Biochemist: Which surface does this nanobody cover? Its target is an HTH-type FeoC domain-containing transcriptional regulator from Ignatzschineria.

Target: MILIKLKAYVDREKEVPLGRLAHHFQMPEDLIANMMEHWVQKGLIQKQTSQCGQLDASLCGGCTSNCHTMAAPKATQTTVIYQAVEK

Starting nanobody: QVQLVESGGGLVQAGGSLRLSCTASGRTDSIYFMAWFRQAPGKERDRVSAILTDFGITWYHDSVKGRFTISRDNAKNTVYLQMNSLKPEDTAVYYCAAASDDDDDYPFNLDYWGQGTQVTVSS

Co-folded model of the target and the binder:
């Protein structure tokens, strides 16, 4: 079942951006996000939101390789990252 | 085999409402995901809405969010699409589709399709 496969994938990879989940499962990002809220509300997966455009200098390692471009726009881009919860 | 039958389409004026039904028959015990698609003439088929049947988790395309509501009658293997505030751009053939749980590594596999029901929204 897709909900179980999503959790298993995040548990294996430890930290997965929303876009990678959507690409791997071949589904729209907002559909994946709705399903992941099932696990986030249960506290079994942690959702993290980061903004690359505003924190470019210190958080480039957490974003795409394009973070240090000289033409970076002022636009704030929100990235959703899901992390496995260690117990 | 699973068979999907849509009903409820028709002609309606802009601002009106319609409710589509999709009933599954046959080997329906493995169906966990049902979706509505639509296709206007000369355009590609678009995903409209979806539901995970066991958990009631729903999804809507941005173009219909707030206007369309997907729901399921668990006892009848029937999925409904309530369409409100209809616009002429909603005119299309609406298809019901379903995925069964199998051993395939691909998590989204729509195995079954209905024949479609026409929705026409006049201005």
């Amino acid at each position: 079942m897709i909900l179980i496969k999503l959790k298993a994938y995040v548990d294996r990879e430890k930290e997965v951006p929303l876009g990678r989940l959507a690409h791997h499962f071949q589904m729209p990002e907002d559909l994946i996000a709705n399903m992941m809220e099932h696990w986030v509300q249960k506290g079994l997966i942690q959702k993290q939101t980061s903004q690359c455009g505003q924190l470019d200098a210190s958080l480039c390692g957490g974003c795409t390789s394009n973070c240090h471009t000289m033409a970076a726009p002022k636009a704030t881009q929100t990235t959703v990252i899901y992390q496995a919860v260690e117990k | 085999q699973v068979q999907l039958v849509e009903s409820g389409g028709g002609l309606v004026q802009a601002g009106g409402s319609l409710r589509l039904s999709c009933t599954a028959s046959g080997r329906t015990d493995s169906i966990y995901f049902m979706a509505w698609f639509r296709q206007a003439p000369g355009k590609e088929r678009d995903r409209v809405s979806a539901i995970l049947t066991d958990f009631g988790i729903t999804w809507y395309h941005d173009s219909v969010k707030g206007r369309f509501t997907i729901s399921r009658d668990n006892a009848k293997n029937t999925v409904y699409l309530q369409m409100n505030s209809l616009k002429p751009e909603d005119t299309a053939v609406y298809y019901c589709a379903a995925a069964s749980d199998d051993d395939d590594d691909y998590p989204f596999n729509l195995d079954y399709w209905g024949q479609g029901t026409q929705v026409t929204v006049s201005s």

Structural biologist: It covers a largely hydrophobic patch around target I2, L3, M27, L31 and M35, bordered by K5, D30 and N34. Numbering is sequential along each chain. All structures and outcomes here are computed, so the verdicts reflect predictions rather than measured affinities.

Biochemist: What do Y32->K, T58->R and F108->W do?

Structural biologist: Binder Y32 touches target I2, T58 makes a backbone hydrogen bond to N34, and F108 meets M27. Predicted binding is weaker, with no reliable pose to explain why.

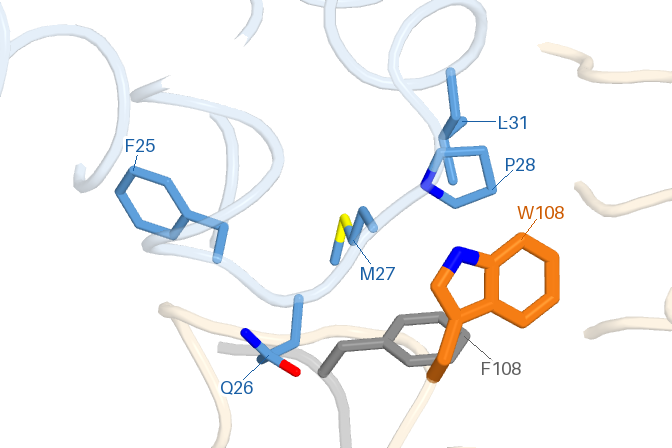
F108->W is overlaid on the earlier pose near target M27 and L31, with the old side chain gray, the new orange and the target's residues blue. In every panel, a dashed line is a polar contact in that particular model; the text follows the consensus of the predictions, so the two can differ.

Biochemist: And F33->W, I57->L and F108->L?

Structural biologist: Binder F33 rests on target L31, I57 on L3, N34 and M35, and F108 on M27. This mutant has weaker predicted binding. Its placement is uncertain, but hydrophobicity alone seems insufficient.

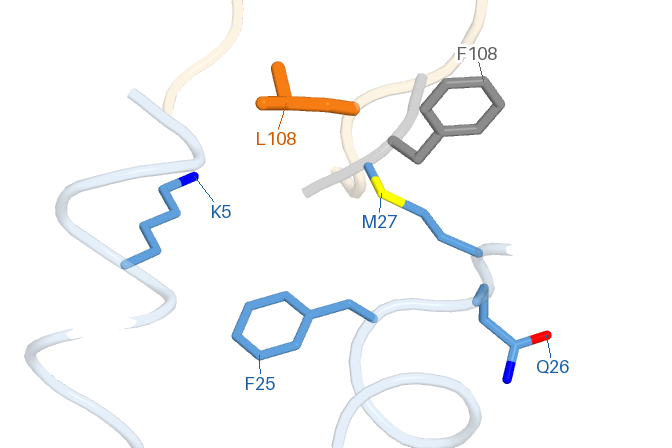
F108->L is overlaid on the earlier pose near target F25 and M27.

Biochemist: What about L52->I, P107->G and F108->Y?

Structural biologist: Binder L52 covers target I2, L3 and M35, P107 grazes I2, F25 and M27, and F108 meets M27. Predicted binding weakens. Glycine may loosen CDR3, though no dependable pose supports that.

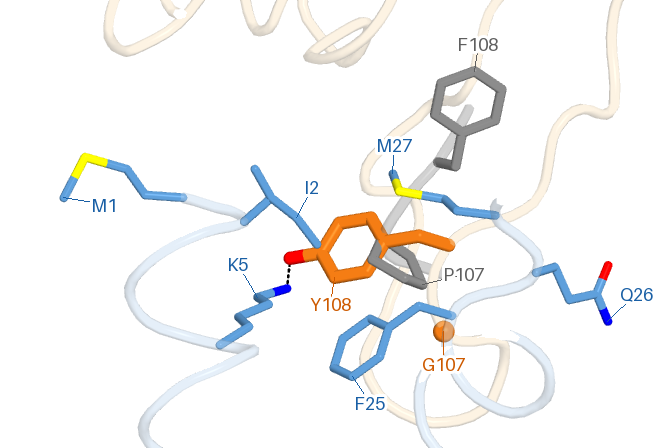
F108->Y and P107->G appear with target I2, F25 and M27.

Biochemist: How about L52->D, F55->L and D102->E?

Structural biologist: Binder L52 sits on the hydrophobic patch, F55 contacts target M1, L3 and H38, and D102 brushes K5. Binding is predicted to be weaker. The pose is unresolved, but burying aspartate could be costly.

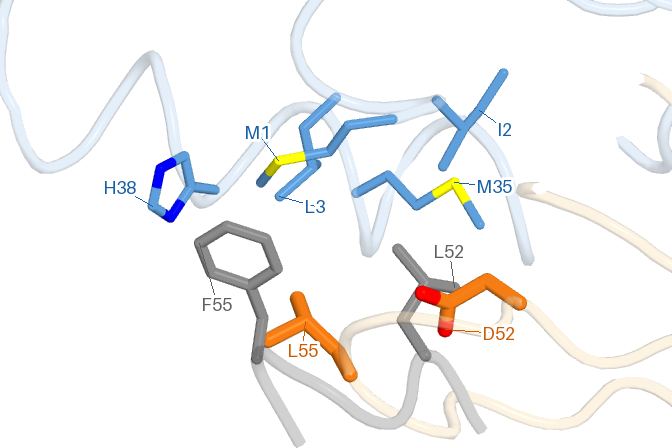
L52->D and F55->L appear with target L3, M35 and H38.

Biochemist: What follows from F55->G, I57->P and W59->E?

Structural biologist: Binder F55 and I57 share target L3, while W59 covers P28, D30 and L31 and hydrogen-bonds to D30. Predicted binding is far weaker. No trustworthy pose emerges; losing two aromatic rings and adding an acid near target D30 may both hurt.

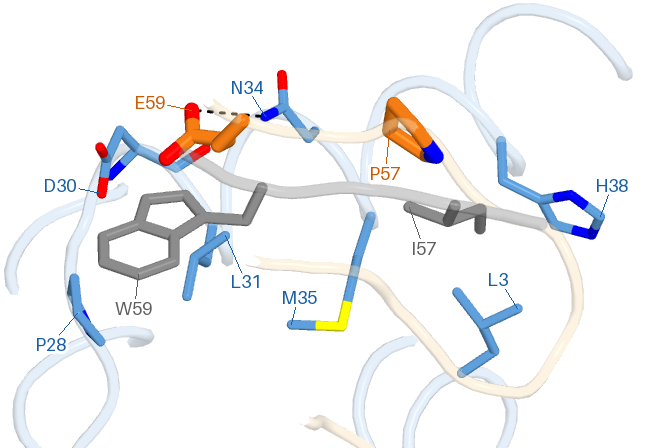
W59->E and I57->P appear with target D30, L31 and N34.

Biochemist: And Y32->E, D102->K and L110->F?

Structural biologist: Binder Y32 touches target I2, D102 grazes K5, and L110 has no lasting contact. Predicted binding is far stronger, making this the incumbent, the design that further mutants build on. E32 contacts target M1 and I2 and hydrogen-bonds to the I2 backbone. K102 makes a backbone hydrogen bond to target K5, and binder D105 gains a hydrogen bond to H24. Glutamate plausibly suits the backbone donors at the target's amino terminus, although no substitution is isolated.

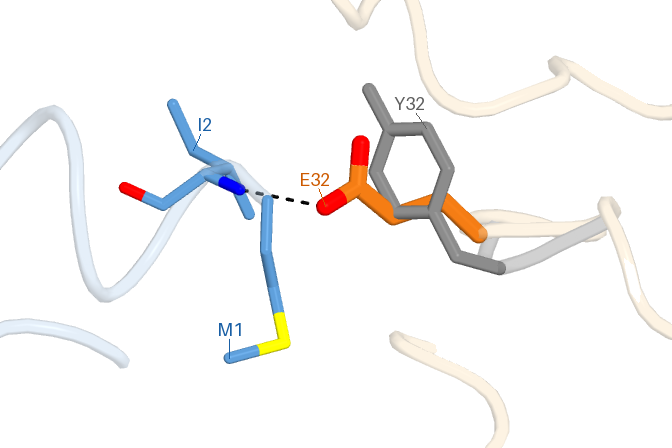
Y32->E appears with target M1 and I2.

Biochemist: What about I57->R, D104->Q and D105->R?

Structural biologist: Binder I57 contacts target N34 and M35, while D104 and D105 hydrogen-bond to K5 and H24, respectively. The prediction is much weaker binding, without a settled pose. Added positive charge near target K5 and the hydrophobic patch may be unfavorable.

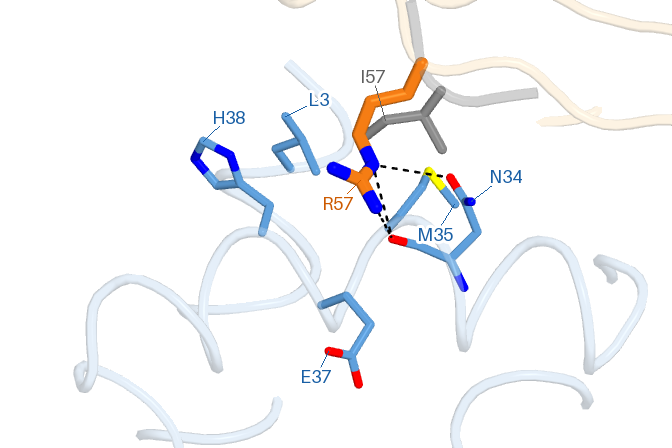
I57->R appears with target L3, N34 and M35.

Biochemist: How do D29->S, E32->Y and D104->S fare?

Structural biologist: Binder D29 has no stable partner, E32 holds target M1 and I2, and D104 makes a backbone hydrogen bond to K5. Predicted binding becomes far weaker. Y32 loses those contacts, S104 only skims K5, and binder D101 loses its bond to the target M1 backbone. New bonds from CDR3 to M1 and K5 apparently cannot compensate.

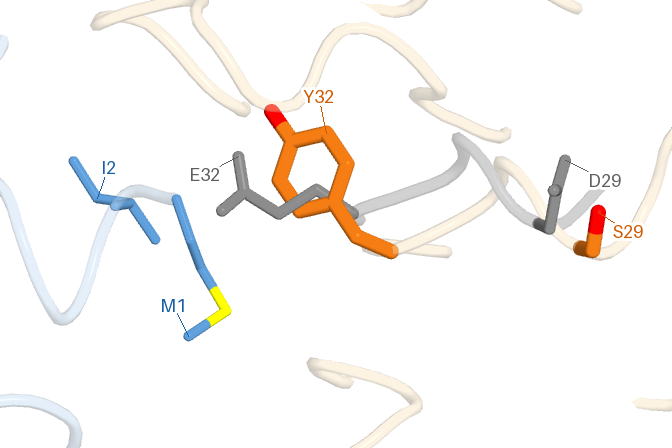
E32->Y and D29->S appear with target M1 and I2.

Biochemist: And L52->Y, Y106->L and F108->W?

Structural biologist: Binder L52 covers target I2, L3 and M35, Y106 meets Q26, and F108 now spans M27, P28 and L31. Predicted binding is weaker than the incumbent's. All three keep their partners, and although binder W59 stops resting against target D30, the contacts explain little.

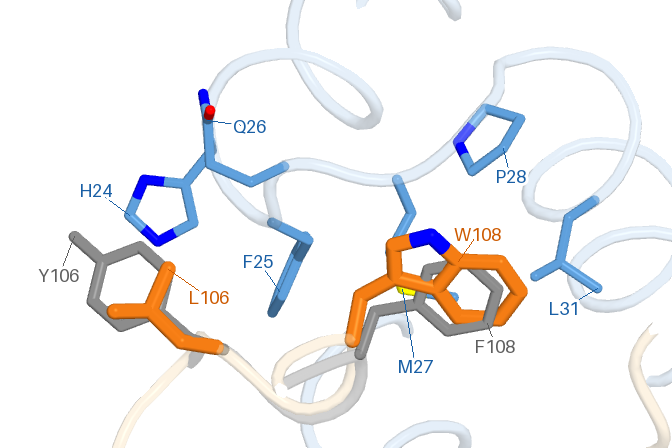
F108->W and Y106->L appear with target Q26, M27 and P28.

Biochemist: What happens with F33->L, P107->F and F108->M?

Structural biologist: These binder residues surround target M27 and between them reach I2, P28 and L31. Weaker binding is predicted. F107 keeps M27, but L33 and M108 hardly reach the target, and binder D105 releases H24 and F25. The cluster probably depends on side-chain shape.

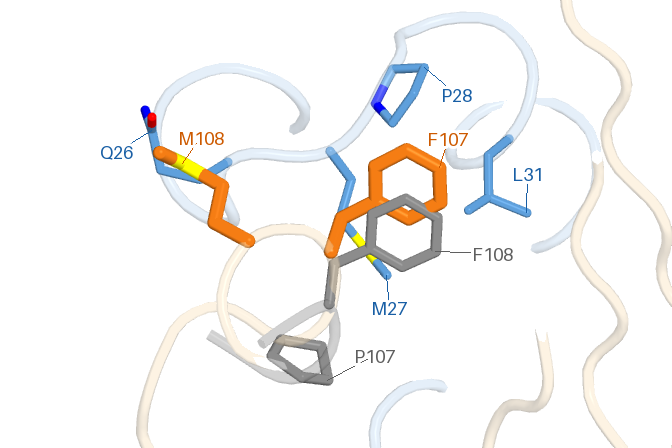
P107->F and F108->M appear near target Q26 and M27, with the old binder overlaid on the new pose.

Biochemist: What about S100->T, D104->S and F108->W?

Structural biologist: Binder S100 lacks a steady contact, D104 bonds to target K5, and F108 covers M27, P28 and L31. Predicted binding is stronger, and this becomes the incumbent. T100 stays free of the target, S104 keeps the backbone hydrogen bond, and W108 keeps the same partners. The larger ring may fit more fully, but it also occurs in two losing mutants, so credit is uncertain.

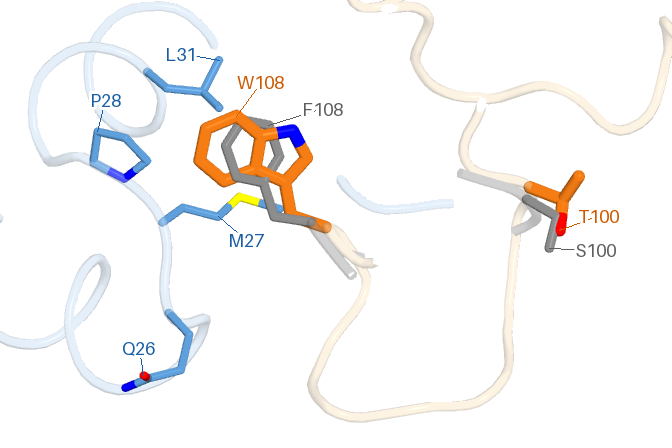
F108->W and S100->T appear with target M27, P28 and L31.

Biochemist: And I57->F, D101->M and Y106->E?

Structural biologist: Binder I57 touches target N34 and M35, D101 bonds to the M1 backbone, and Y106 meets Q26. Predicted binding weakens. The D101 bond and Q26 contact disappear, and F57 gains target L3 while binder L52 loses L3 and M35, suggesting crowding.

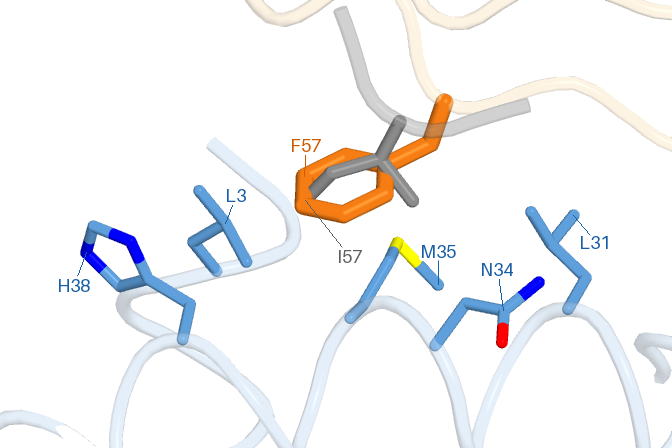
I57->F appears with target L3, N34 and M35.

Biochemist: How about D29->S, T53->I and F55->Y?

Structural biologist: Of these, only F55 steadily touches the target, at M1, L3 and H38. Predicted binding is essentially unchanged, so the incumbent stays. Y55 keeps those partners, probably because it preserves the ring, and the other two remain uninvolved.

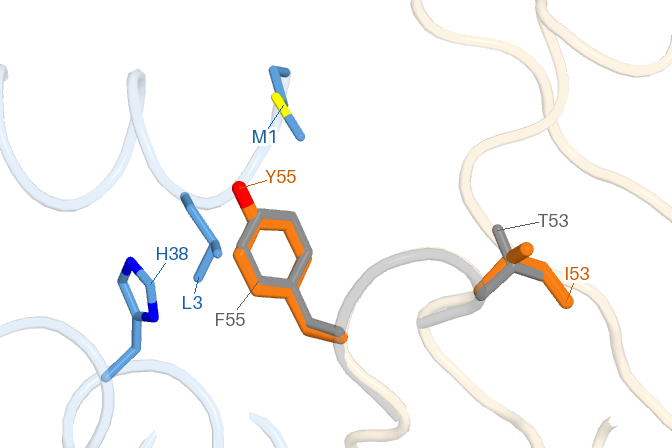
F55->Y and T53->I appear with target M1, L3 and H38.

Biochemist: What do E32->Y, F55->Y and Y106->N give?

Structural biologist: Binder E32 holds target M1 and I2, F55 covers M1, L3 and H38, and Y106 meets Q26. Predicted binding is far weaker. Y32 disengages, Y55 loses M1, and N106 merely brushes F25 and Q26. Both mutants restoring Y32 fare badly, which suggests that the glutamate matters.

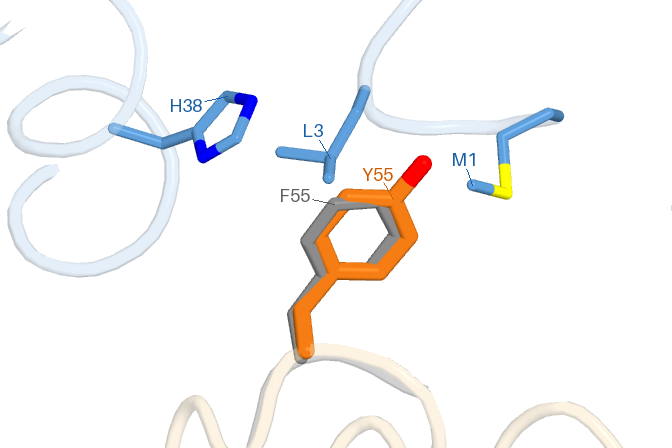
F55->Y appears with target M1, L3 and H38.

Biochemist: And I57->L, D101->L and Y106->M?

Structural biologist: Binder I57 meets target N34 and M35, D101 bonds to M1, and Y106 touches Q26. Much weaker binding is predicted. The partners remain, but L101's side chain cannot hydrogen-bond, and binder T58 loses its bond to target N34. Those polar losses may explain the drop.

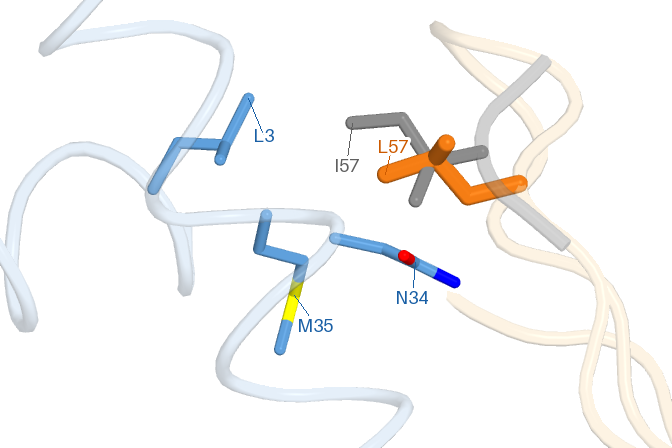
I57->L appears with target L3, N34 and M35.

Biochemist: What about T58->Y, W59->V and D101->I?

Structural biologist: These binder residues hydrogen-bond to target N34, D30 and M1, respectively, and W59 also covers P28 and L31. Predicted binding is far weaker. Y58 preserves the backbone bond, but V59 loses P28 and the D30 bond, and I101 disengages. Every mutant replacing D101 loses ground, hinting that its bond matters, though it never changes alone.

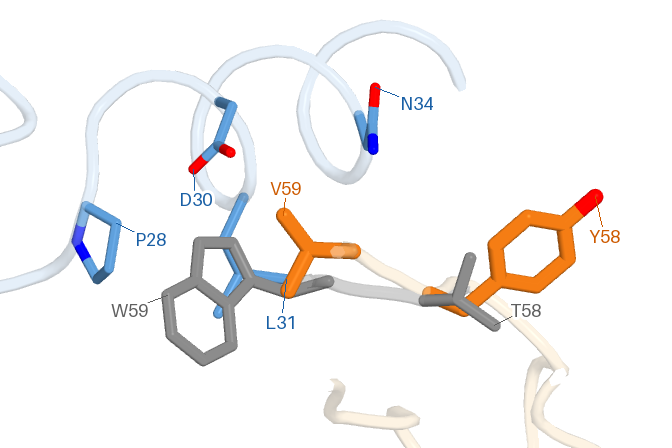
W59->V and T58->Y appear with target D30, L31 and N34.

Biochemist: How do D29->S, F55->Y and A99->H fare?

Structural biologist: Binder F55 touches target M1, L3 and H38, while D29 and A99 lack lasting contacts. Predicted binding is stronger, giving a new incumbent. Y55 retains L3 and H38, and neither S29 nor H99 engages. Binder D105 gains a salt bridge to target K5 as S104 loses its bond there, and Y106 gains target F25. Since D29->S and F55->Y bring no gain alongside T53->I, H99 may help indirectly by reshaping CDR3.

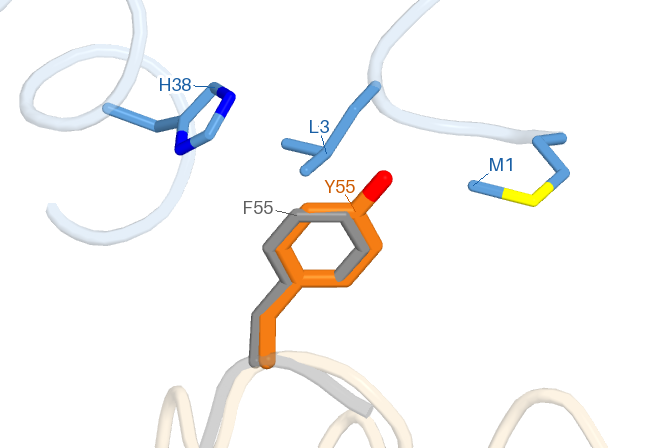
F55->Y appears with target M1, L3 and H38.

Biochemist: Which design is best overall?

Structural biologist: That incumbent, with far stronger predicted binding than the start. It carries D29->S, Y32->E, F55->Y, A99->H, S100->T, D102->K, D104->S, F108->W and L110->F.

Its sequence: QVQLVESGGGLVQAGGSLRLSCTASGRTSSIEFMAWFRQAPGKERDRVSAILTDYGITWYHDSVKGRFTISRDNAKNTVYLQMNSLKPEDTAVYYCAAHTDKDSDYPWNFDYWGQGTQVTVSS

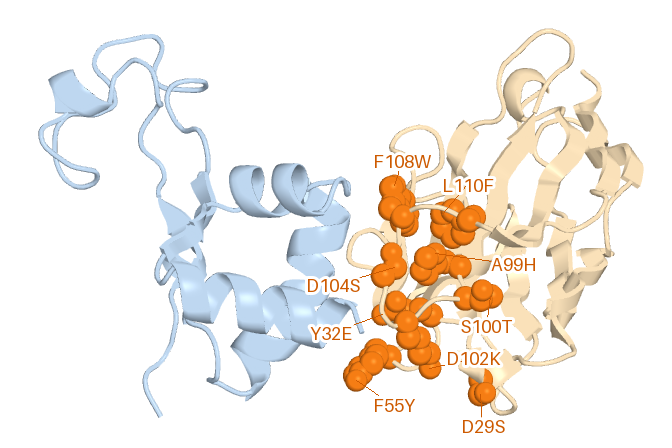
The final complex shows the target in pale blue and the binder in pale orange, with side chains that differ from the start as orange spheres.

Biochemist: What does this target want from a binder?

Structural biologist: The predictions favor a closely fitted hydrophobic center. Aliphatic L52 and I57 cover target L3 and M35, an aromatic ring at binder position 55 meets target H38, and binder F33, P107 and aromatic W108 surround target M27. Binder W59 supplies both a broad ring for target P28 and L31 and a hydrogen bond to D30.

Around the rim, they favor polar partners: binder E32, and probably D101, for the target's amino-terminal backbone, acidic D105 for target K5, and backbone hydrogen bonds from binder position 58 to target N34 and from CDR3 to M1 and K5. Aromatic Y106 lies along target F25 and Q26.

Because the substitutions come in groups, these preferences remain inferences. The predictions argue against charge or extra bulk at binder positions 52 and 57, smaller side chains at 59 and 108, and giving up the acids at 32, 101 and 105.